User: The target is an FHA domain-containing protein from Actinomycetes.

Target sequence: MKSPFDAQPSVTVAGGAAIGRNPASVGGRTPVVIASPGRLLSRTHVLVDVDENGRILVTDADSANGVELDMTPPVQLTPGVPCVIAPGTTLVLGDVRCTIRLV

Starting antibody Fv, numbered sequentially along each chain: VH: EVQLVESGGGVVQPGGSLRLSCAASGFTFSSSVMHWVRQAPGKGLEWVSVISGSGGYTYYADSVKGRFSISRDDSKNSLYLQMNSLRTEDTALYYCAKLRPPGPDEIGKNNPGLDVWGQGTTVTVSS VL: QSVLTQPPSASGTPGQRVTISCSGSSSNIGSYNVNWYQQLPGTAPKLLIYSNNNRPSGVPDRFSGSKSGTSASLAISGLQSEDEADYYCAAPDKKTPLVFGGGTKLTVL

In silico complex, binder last:
Amino acid sequence: MKSPFDAQPSVTVAGGAAIGRNPASVGGRTPVVIASPGRLLSRTHVLVDVDENGRILVTDADSANGVELDMTPPVQLTPGVPCVIAPGTTLVLGDVRCTIRLV
Amino acid sequence: EVQLVESGGGVVQPGGSLRLSCAASGFTFSSSVMHWVRQAPGKGLEWVSVISGSGGYTYYADSVKGRFSISRDDSKNSLYLQMNSLRTEDTALYYCAKLRPPGPDEIGKNNPGLDVWGQGTTVTVSS
Amino acid sequence: QSVLTQPPSASGTPGQRVTISCSGSSSNIGSYNVNWYQQLPGTAPKLLIYSNNNRPSGVPDRFSGSKSGTSASLAISGLQSEDEADYYCAAPDKKTPLVFGGGTKLTVL
């Protein structure tokens, strides 16, 4: 049984985010640090942005293990190329899973 | 009309430098992913470099890493390629190209392709 | 040679169906979608197929793409003389954001 406070960390940011083990602030985006027990998450792994039409864009930031959308069938992102996702889509980032929502 | 126009090509000696420019019009440049692609005379296409819409991601072919630098100036709708330490094998027609933006119903489309290309600018590196 | 392997040439007569293959590996075509470009003589490349099997507006439906495993194929049905061009497959790779095949010169006899 896990504590509610330990089991479901979430981070809310205004604007864009750069997600990884130790991400730099890329293009004015907010760094979002996520623990990667297996260390399969890159330092800066994925960029998340929202465009002027409210669409969520994710970009693989040249990660070592890639970015996969948890869909049926799974979709592997093209490095450096923004991909539109639906709110609530889960990203597979090496040994870490991250769900993206609009709030 | 969507248009890309390259300029800045020329003839240089090995070890020289050139700066290529690509003027964009007819689309929202600041959100567009941009590429440089080159083609040596009589040869195939070779990818050179990419820059993301916000400029936060850049990447280079191994053949040009450390010598070429891609940049953009969104206020001028312009893409640049700074080429240093030029070699004879850099001789080519250099194209700029833009990545096709995803359409409204293209959730999960992850390789939309380069849909607009310029006509290229020629770089010749020779003694 | 090229990371993506294409035959250097292909040919057909008007009305025929021809295919152009593109062979890669698990690090590129096996992991990522494939685009195709047409380059008419003396012109810039044109996007012909994106994301394996989608046609941009203005590309005739006689052009089609497919992907299986680590290989991709461009098919041209109802071959026409204006289809004489160079054709390139392209895909991301785990090491490089974009790689092109070596190109196939299609001759219409």
């Amino acid at each position: 049984m896990k504590s509610p406070f330990d089991a479901q960390p979430s981070v809310t940011v205004a604007g864009g985010a750069a997600i990884g083990r130790n991400p730099a602030s890329v293009g004015g985006r907010t760094p979002v640090v996520i623990a990667s027990p297996g260390r399969l998450l890159s330092r800066t792994h994925v960029l998340v942005d929202v465009d002027e039409n409210g669409r969520i864009l994710v970009t693989d930031a040249d990660s070592a293990n890639g970015v996969e959308l948890d869909m049926t069938p799974p979709v592997q992102l093209t490095p450096g190329v923004p991909c539109v996702i639906a709110p609530g889509t889960t990203l597979v980032l090496g040994d870490v899973r991250c769900t993206i929502r609009l709030v | 009309e969507v248009q890309l126009v390259e300029s800045g090509g020329g003839v240089v000696q090995p070890g020289g430098s050139l700066r290529l420019s690509c003027a964009a019009s007819g689309f929202t440049f600041s959100s567009s992913v941009m590429h440089w692609v080159r083609q040596a005379p009589g040869k195939g296409l070779e990818w050179v470099s990419v820059i993301s819409g916000s400029g936060g991601y850049t990447y280079y072919a191994d053949s040009v890493k450390g010598r070429f630098s891609i940049s953009r100036d969104d206020s001028k709708n312009s893409l640049y390629l700074q080429m240093n330490s030029l070699r004879t094998e850099d001789t080519a027609l250099y194209y700029c190209a833009k990545l096709r933006p995803p359409g409204p119903d293209e959730i999960g489309k992850n390789n939309p392709g380069l849909d607009v290309w310029g006509q290229g600018t020629t770089v010749t590196v020779s003694s | 040679q090229s990371v993506l392997t294409q035959p250097p040439s292909a040919s057909g007569t008007p009305g025929q169906r021809v295919t152009i293959s593109c062979s890669g590996s698990s690090s590129n075509i096996g992991s990522y979608n494939v685009n195709w470009y047409q380059q008419l003589p003396g012109t810039a490349p044109k996007l012909l197929i994106y994301s394996n099997n989608n046609r941009p507006s203005g590309v005739p439906d006689r052009f089609s793409g497919s992907k299986s495993g680590t290989s991709a194929s461009l098919a041209i049905s109802g071959l026409q003389s204006e289809d004489e061009a160079d054709y390139y497959c392209a895909a991301p790779d785990k090491k490089t954001p974009l790689v092109f095949g070596g190109g196939t010169k299609l001759t219409v006899l």

All structures and binding outcomes here are predicted rather than measured. How does binding shift, if at all, with heavy L99V/I107G?

Expert: Predicted binding shifts downward. Both substitutions trim hydrophobic side chains in CDR-H3, but neither the start nor the mutant has a reliable pose, so contacts cannot explain the drop. The starting design remains the current lead.

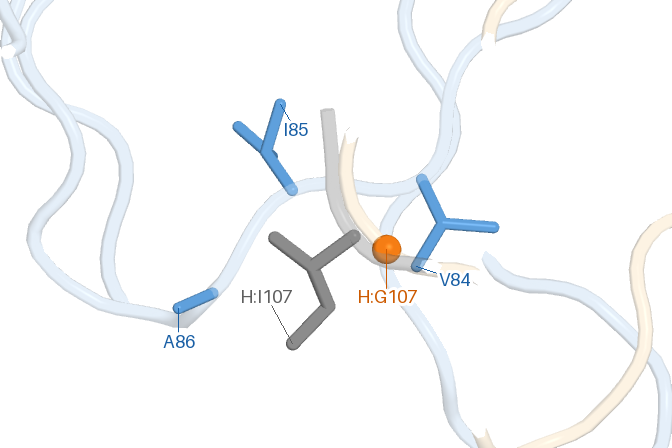
Heavy I107G near target V84, I85 and A86, with the old side chain gray, the new one orange and target residues blue. These views use one predicted model apiece and draw its polar contacts as dashes; only those that persist from model to model count as bonds in the text.

User: Does heavy L99E with light T96H bind more tightly than the current lead?

Expert: No, modelled binding is weaker. CDR-H3 trades a hydrophobic side chain for an acid, and CDR-L3 gains an imidazole ring. The antibody's placement is still uncertain, leaving the cause unclear.

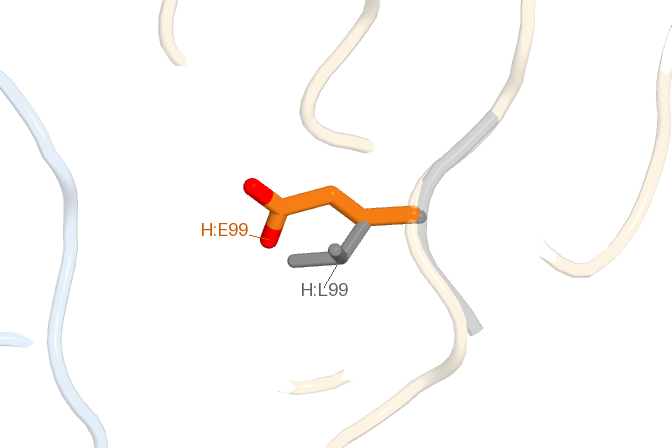
Heavy L99E, with the old binder overlaid on the new pose and no target residue close enough to draw.

User: Following heavy P104A with light S31W, how does the binder compare?

Expert: It is predicted to bind worse. Removing proline may loosen CDR-H3, while tryptophan adds bulk to CDR-L1, but there is no dependable interface on which to judge either. The start stays in front.

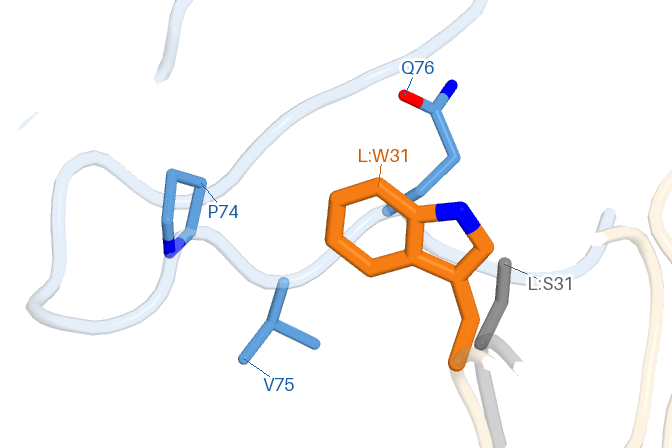
Light S31W near target P74, V75 and Q76, with the old binder overlaid on the new pose.

User: What consequence does heavy S54D/Y57F have?

Expert: Predicted binding becomes stronger, and this mutant is now the current lead. A credible pose emerges, with both CDR-H2 positions at the interface. Heavy D54 forms a salt bridge with target R29, and heavy F57 rests against target A61, P79 and G80. Aspartate supplies a charge that serine lacks, and a ring without a hydroxyl plausibly suits that largely nonpolar patch. Their separate contributions are unknown.

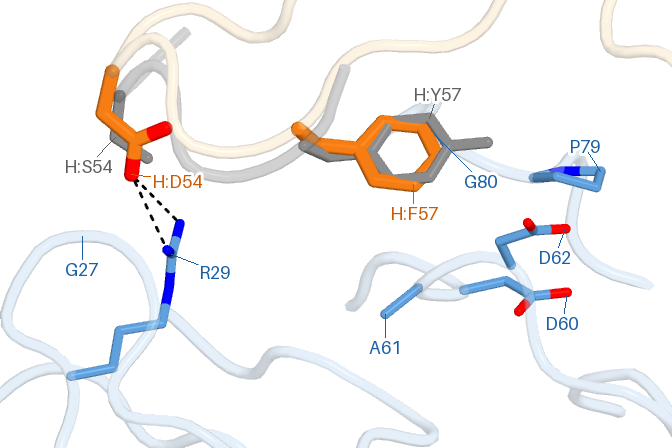
Heavy S54D/Y57F with target residues including R29, A61, P79 and G80.

User: Does heavy P101I with light P92T shift binding?

Expert: It hardly shifts in the prediction, so neither substitution is kept. Heavy P101 has no consistent contact, and isoleucine there only grazes target R55. Light P92 lies against target T78; threonine keeps that packing and adds a hydrogen bond to it. The bond may simply repay the cost of taking polar groups out of water.

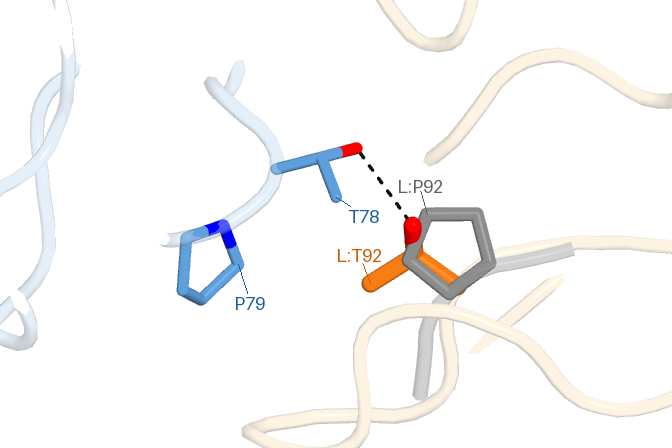
Light P92T beside target T78 and P79.

User: Is binding tighter with heavy G56E/G103S?

Expert: No, it is predicted to be far weaker. In the current lead, heavy G56 has no stable target partner, while the backbone of heavy G103 hydrogen-bonds to target R55. The mutant cannot be placed reliably. Replacing either glycine could alter its loop's shape, but the pair does not reveal which matters.

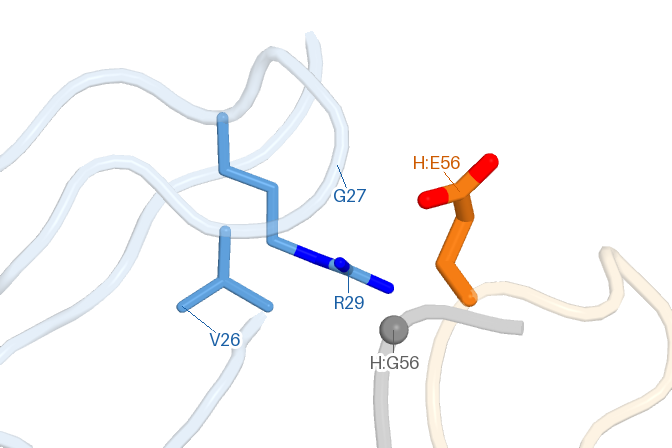
Heavy G56E near target V26, G27 and R29.

User: How does heavy G108I with light K95R compare with the current lead?

Expert: It binds much worse in the model, with no clear pose. Before the change, heavy G108 makes a backbone-to-backbone hydrogen bond with target V84, and light K95 forms a salt bridge with target D62. Arginine preserves the charge, so a branched isoleucine crowding the close backbone approach seems the likelier cause, though it is not isolated.

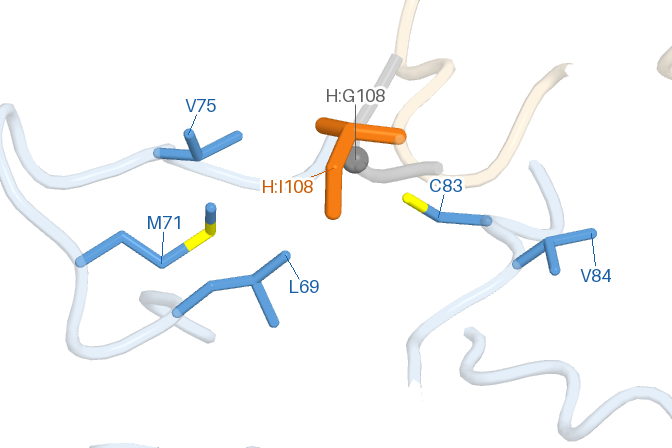
Heavy G108I among target L69, M71, V75, C83 and V84.

User: What does heavy G103S with light P97A do to binding?

Expert: Computed binding becomes far weaker, and the pose turns uncertain. In the lead, heavy G103 bonds to target R55 through its backbone, and light P97 just brushes target T78 and P79. A second drop involving heavy G103S casts suspicion on serine, but serine could make the same backbone bond, so these contacts do not explain the loss.

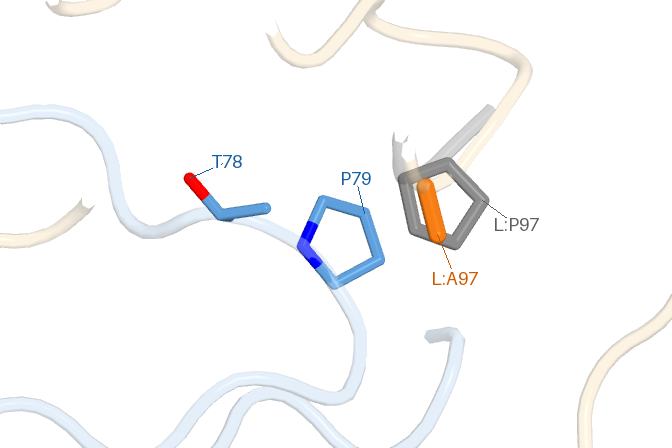
Light P97A beside target T78 and P79.

User: Which way, if any, does binding move with heavy G56F/I107W?

Expert: It moves sharply downward in the prediction. Heavy G56 has no lasting contact to lose, whereas heavy I107 nestles against target V84 and I85, a good aliphatic match. The mutant lacks a convincing pose. Tryptophan may be too bulky for that patch, or phenylalanine may disturb CDR-H2.

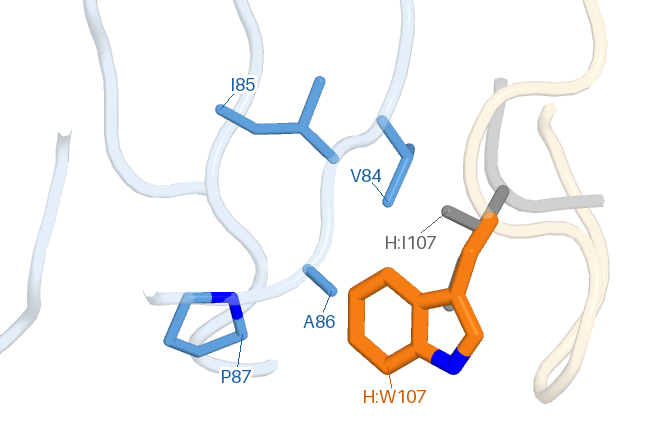
Heavy I107W near target V84, I85, A86 and P87.

User: Does heavy P104I/N110D hold the target more tightly?

Expert: No, expected binding is much weaker, and no trustworthy pose remains. Heavy P104 only skims target R55, but heavy N110 is closely engaged: it packs against target V75, hydrogen-bonds to the backbone of target Q76, and uses its own backbone to bond to target T78. Aspartate replaces the amide donor with a charge, which could be costly there. Losing the proline may contribute too.

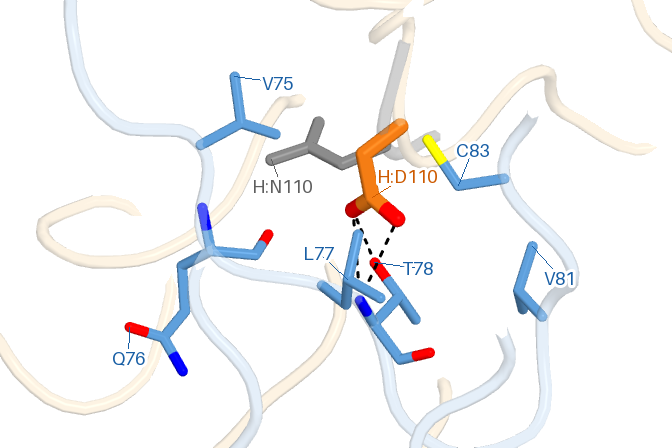
Heavy N110D with target residues including V75, Q76 and T78.

User: After heavy N110H with light Y32T, how does binding compare?

Expert: It is predicted to be far worse, with the placement unresolved. Histidine may not fit where heavy N110 meets target V75, Q76 and T78. Threonine, meanwhile, offers much less surface than the light Y32 ring that leans on target Q76. Either could account for the fall.

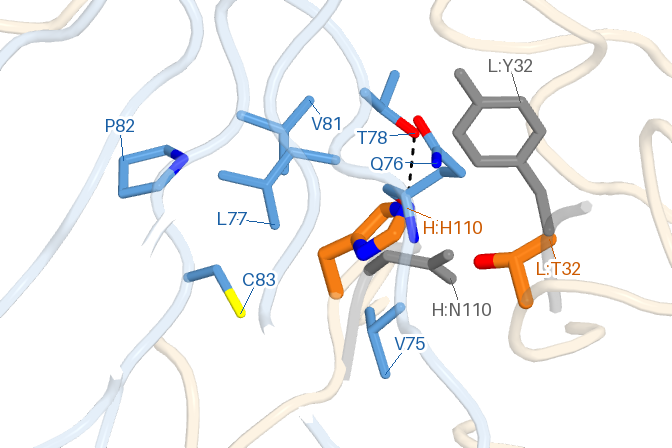
Heavy N110H and light Y32T with target residues including V75, Q76 and T78.

User: What is the effect of heavy Y59H/G103W?

Expert: Modelled binding becomes weaker. In the lead, heavy Y59 sits against target D62, and heavy G103 has its backbone bond to target R55. The smaller histidine might pack less well, or tryptophan might crowd the loop, but the mutant's pose is too doubtful to tell.

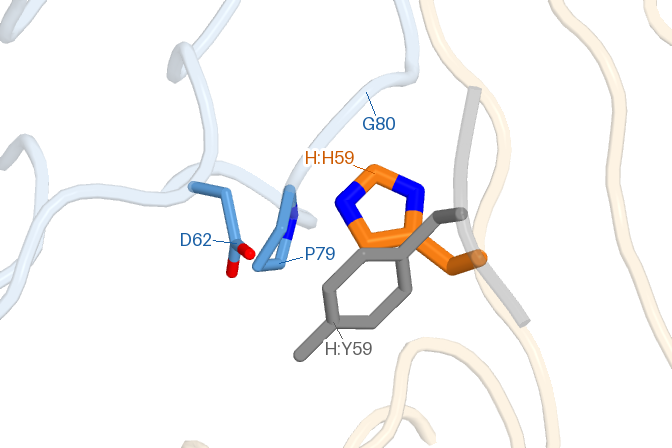
Heavy Y59H near target D62, P79 and G80.

User: How does binding shift with heavy F57Y/I107Y?

Expert: It shifts steeply downward in the model, and the pose is no longer well defined. Heavy F57, which covers target A61, P79 and G80, regains its original hydroxyl. Heavy I107, on target V84 and I85, becomes a larger, more polar aromatic. Both patches may prefer purely nonpolar partners, though the effects cannot be separated. Heavy S54D/Y57F remains the current lead.

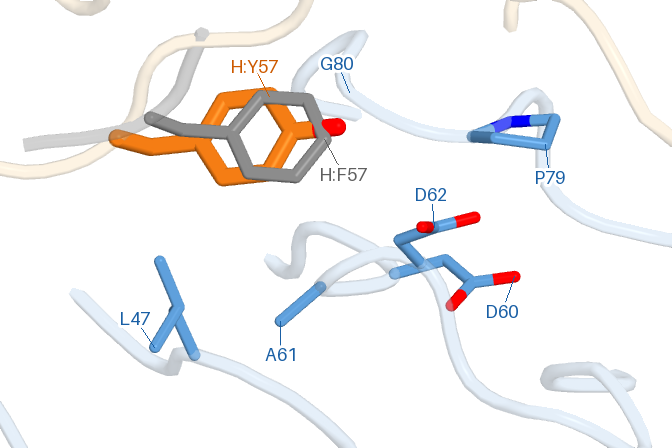
Heavy F57Y with target residues including A61, D62, P79 and G80.

User: Does heavy G103Q with light Y32W bind more tightly?

Expert: No, predicted binding is far weaker. Both substitutions add bulk, where heavy G103 bonds to target R55 and where light Y32 meets target Q76. Light position 32 may favor tyrosine's particular size and shape, but without a settled pose or a single substitution, that is tentative.

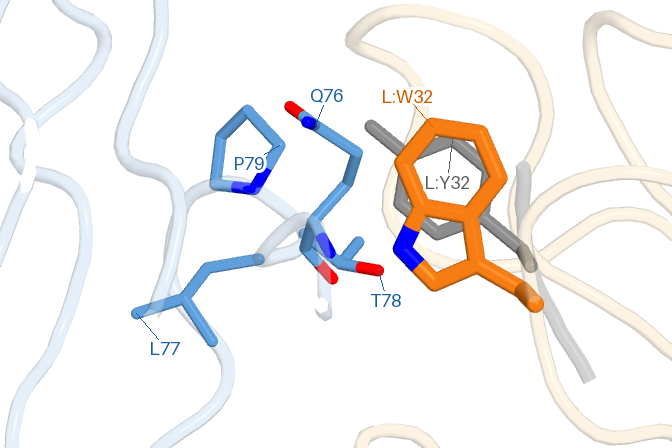
Light Y32W beside target Q76, L77, T78 and P79.

User: Following heavy Y59R/K109E, how does the binder compare with the current lead?

Expert: It is predicted to bind far better and becomes the current lead. Where heavy Y59 merely packs against target D62, arginine forms a salt bridge, while light K95 loses its own bridge to that residue. Heavy position 109 makes only glancing contact with target C83, as either lysine or glutamate. A better-placed positive partner for target D62 is a plausible explanation, although the charge reversal in CDR-H3 may also help.

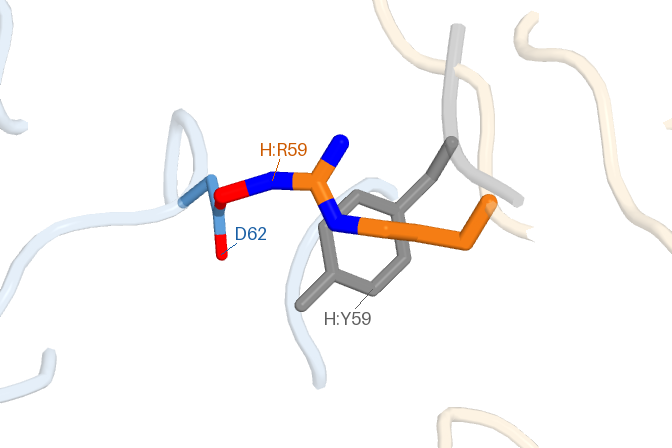
Heavy Y59R beside target D62.

User: What consequence does heavy G103L with light P97A have?

Expert: Essentially none for predicted binding, so the current lead stands. Heavy L103 gives up glycine's backbone bond to target R55 and lightly touches target R55 and V84. Light A97 grazes target T78 as proline does, and heavy R59 gains packing on target P79. These new contacts may offset the lost bond. On this lead, at least, neither heavy G103 nor light P97 is indispensable.

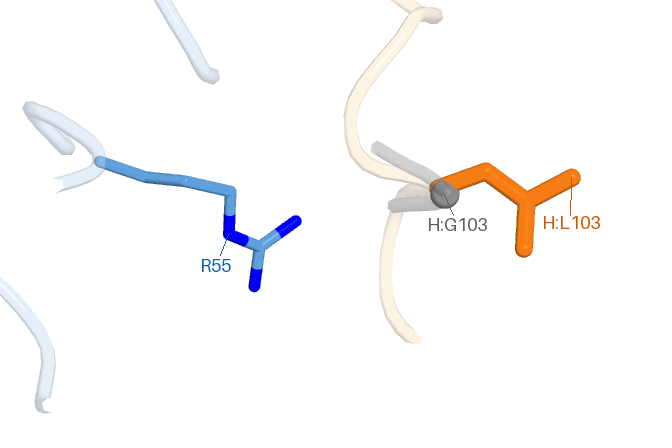
Heavy G103L beside target R55.

User: Which design is best overall, and what does this target want from a binder?

Expert: The best carries heavy S54D/Y57F/Y59R/K109E. It is predicted to bind far better than the start, with moderate confidence in its interface.

Its sequence: VH: EVQLVESGGGVVQPGGSLRLSCAASGFTFSSSVMHWVRQAPGKGLEWVSVISGDGGFTRYADSVKGRFSISRDDSKNSLYLQMNSLRTEDTALYYCAKLRPPGPDEIGENNPGLDVWGQGTTVTVSS VL: QSVLTQPPSASGTPGQRVTISCSGSSSNIGSYNVNWYQQLPGTAPKLLIYSNNNRPSGVPDRFSGSKSGTSASLAISGLQSEDEADYYCAAPDKKTPLVFGGGTKLTVL

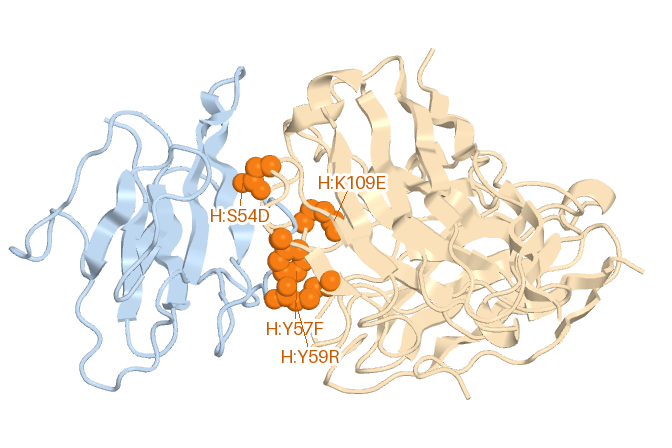
The whole final complex, with the target pale blue, the binder pale orange and the side chains of heavy S54D/Y57F/Y59R/K109E as orange spheres.

In CDR-H2, the predictions favor complementary charges around a nonpolar ring: an acid at heavy 54 for target R29, arginine at heavy 59 for target D62, and phenylalanine at heavy 57 against target D62, P79 and G80. These arrive in paired substitutions, so individual credit is inferred, and the contacts give heavy E109 no clear role.

In CDR-H3, they favor keeping aliphatic packing and backbone hydrogen bonds. Heavy L99 and P112 cover target V81, heavy P102 meets target V84, and heavy I107 lies on target V84 and I85. The backbones of heavy P102 and G103 bond to target R55, the small heavy G108 pairs with the backbone of target V84, and the neutral, polar heavy N110 bonds to target Q76 and T78. The light chain adds ring packing, with light Y32 on target Q76 and T78, and light P92 on target T78, where threonine also appears acceptable.

The predictions argue against large aromatics at heavy 107, bulk at heavy 56 or 108, and replacing heavy N110 or light Y32, though each warning rests on double mutants. Heavy 103 appears to depend on context: serine, glutamine and tryptophan accompany losses on the earlier lead, while leucine is tolerated on the final one without a gain.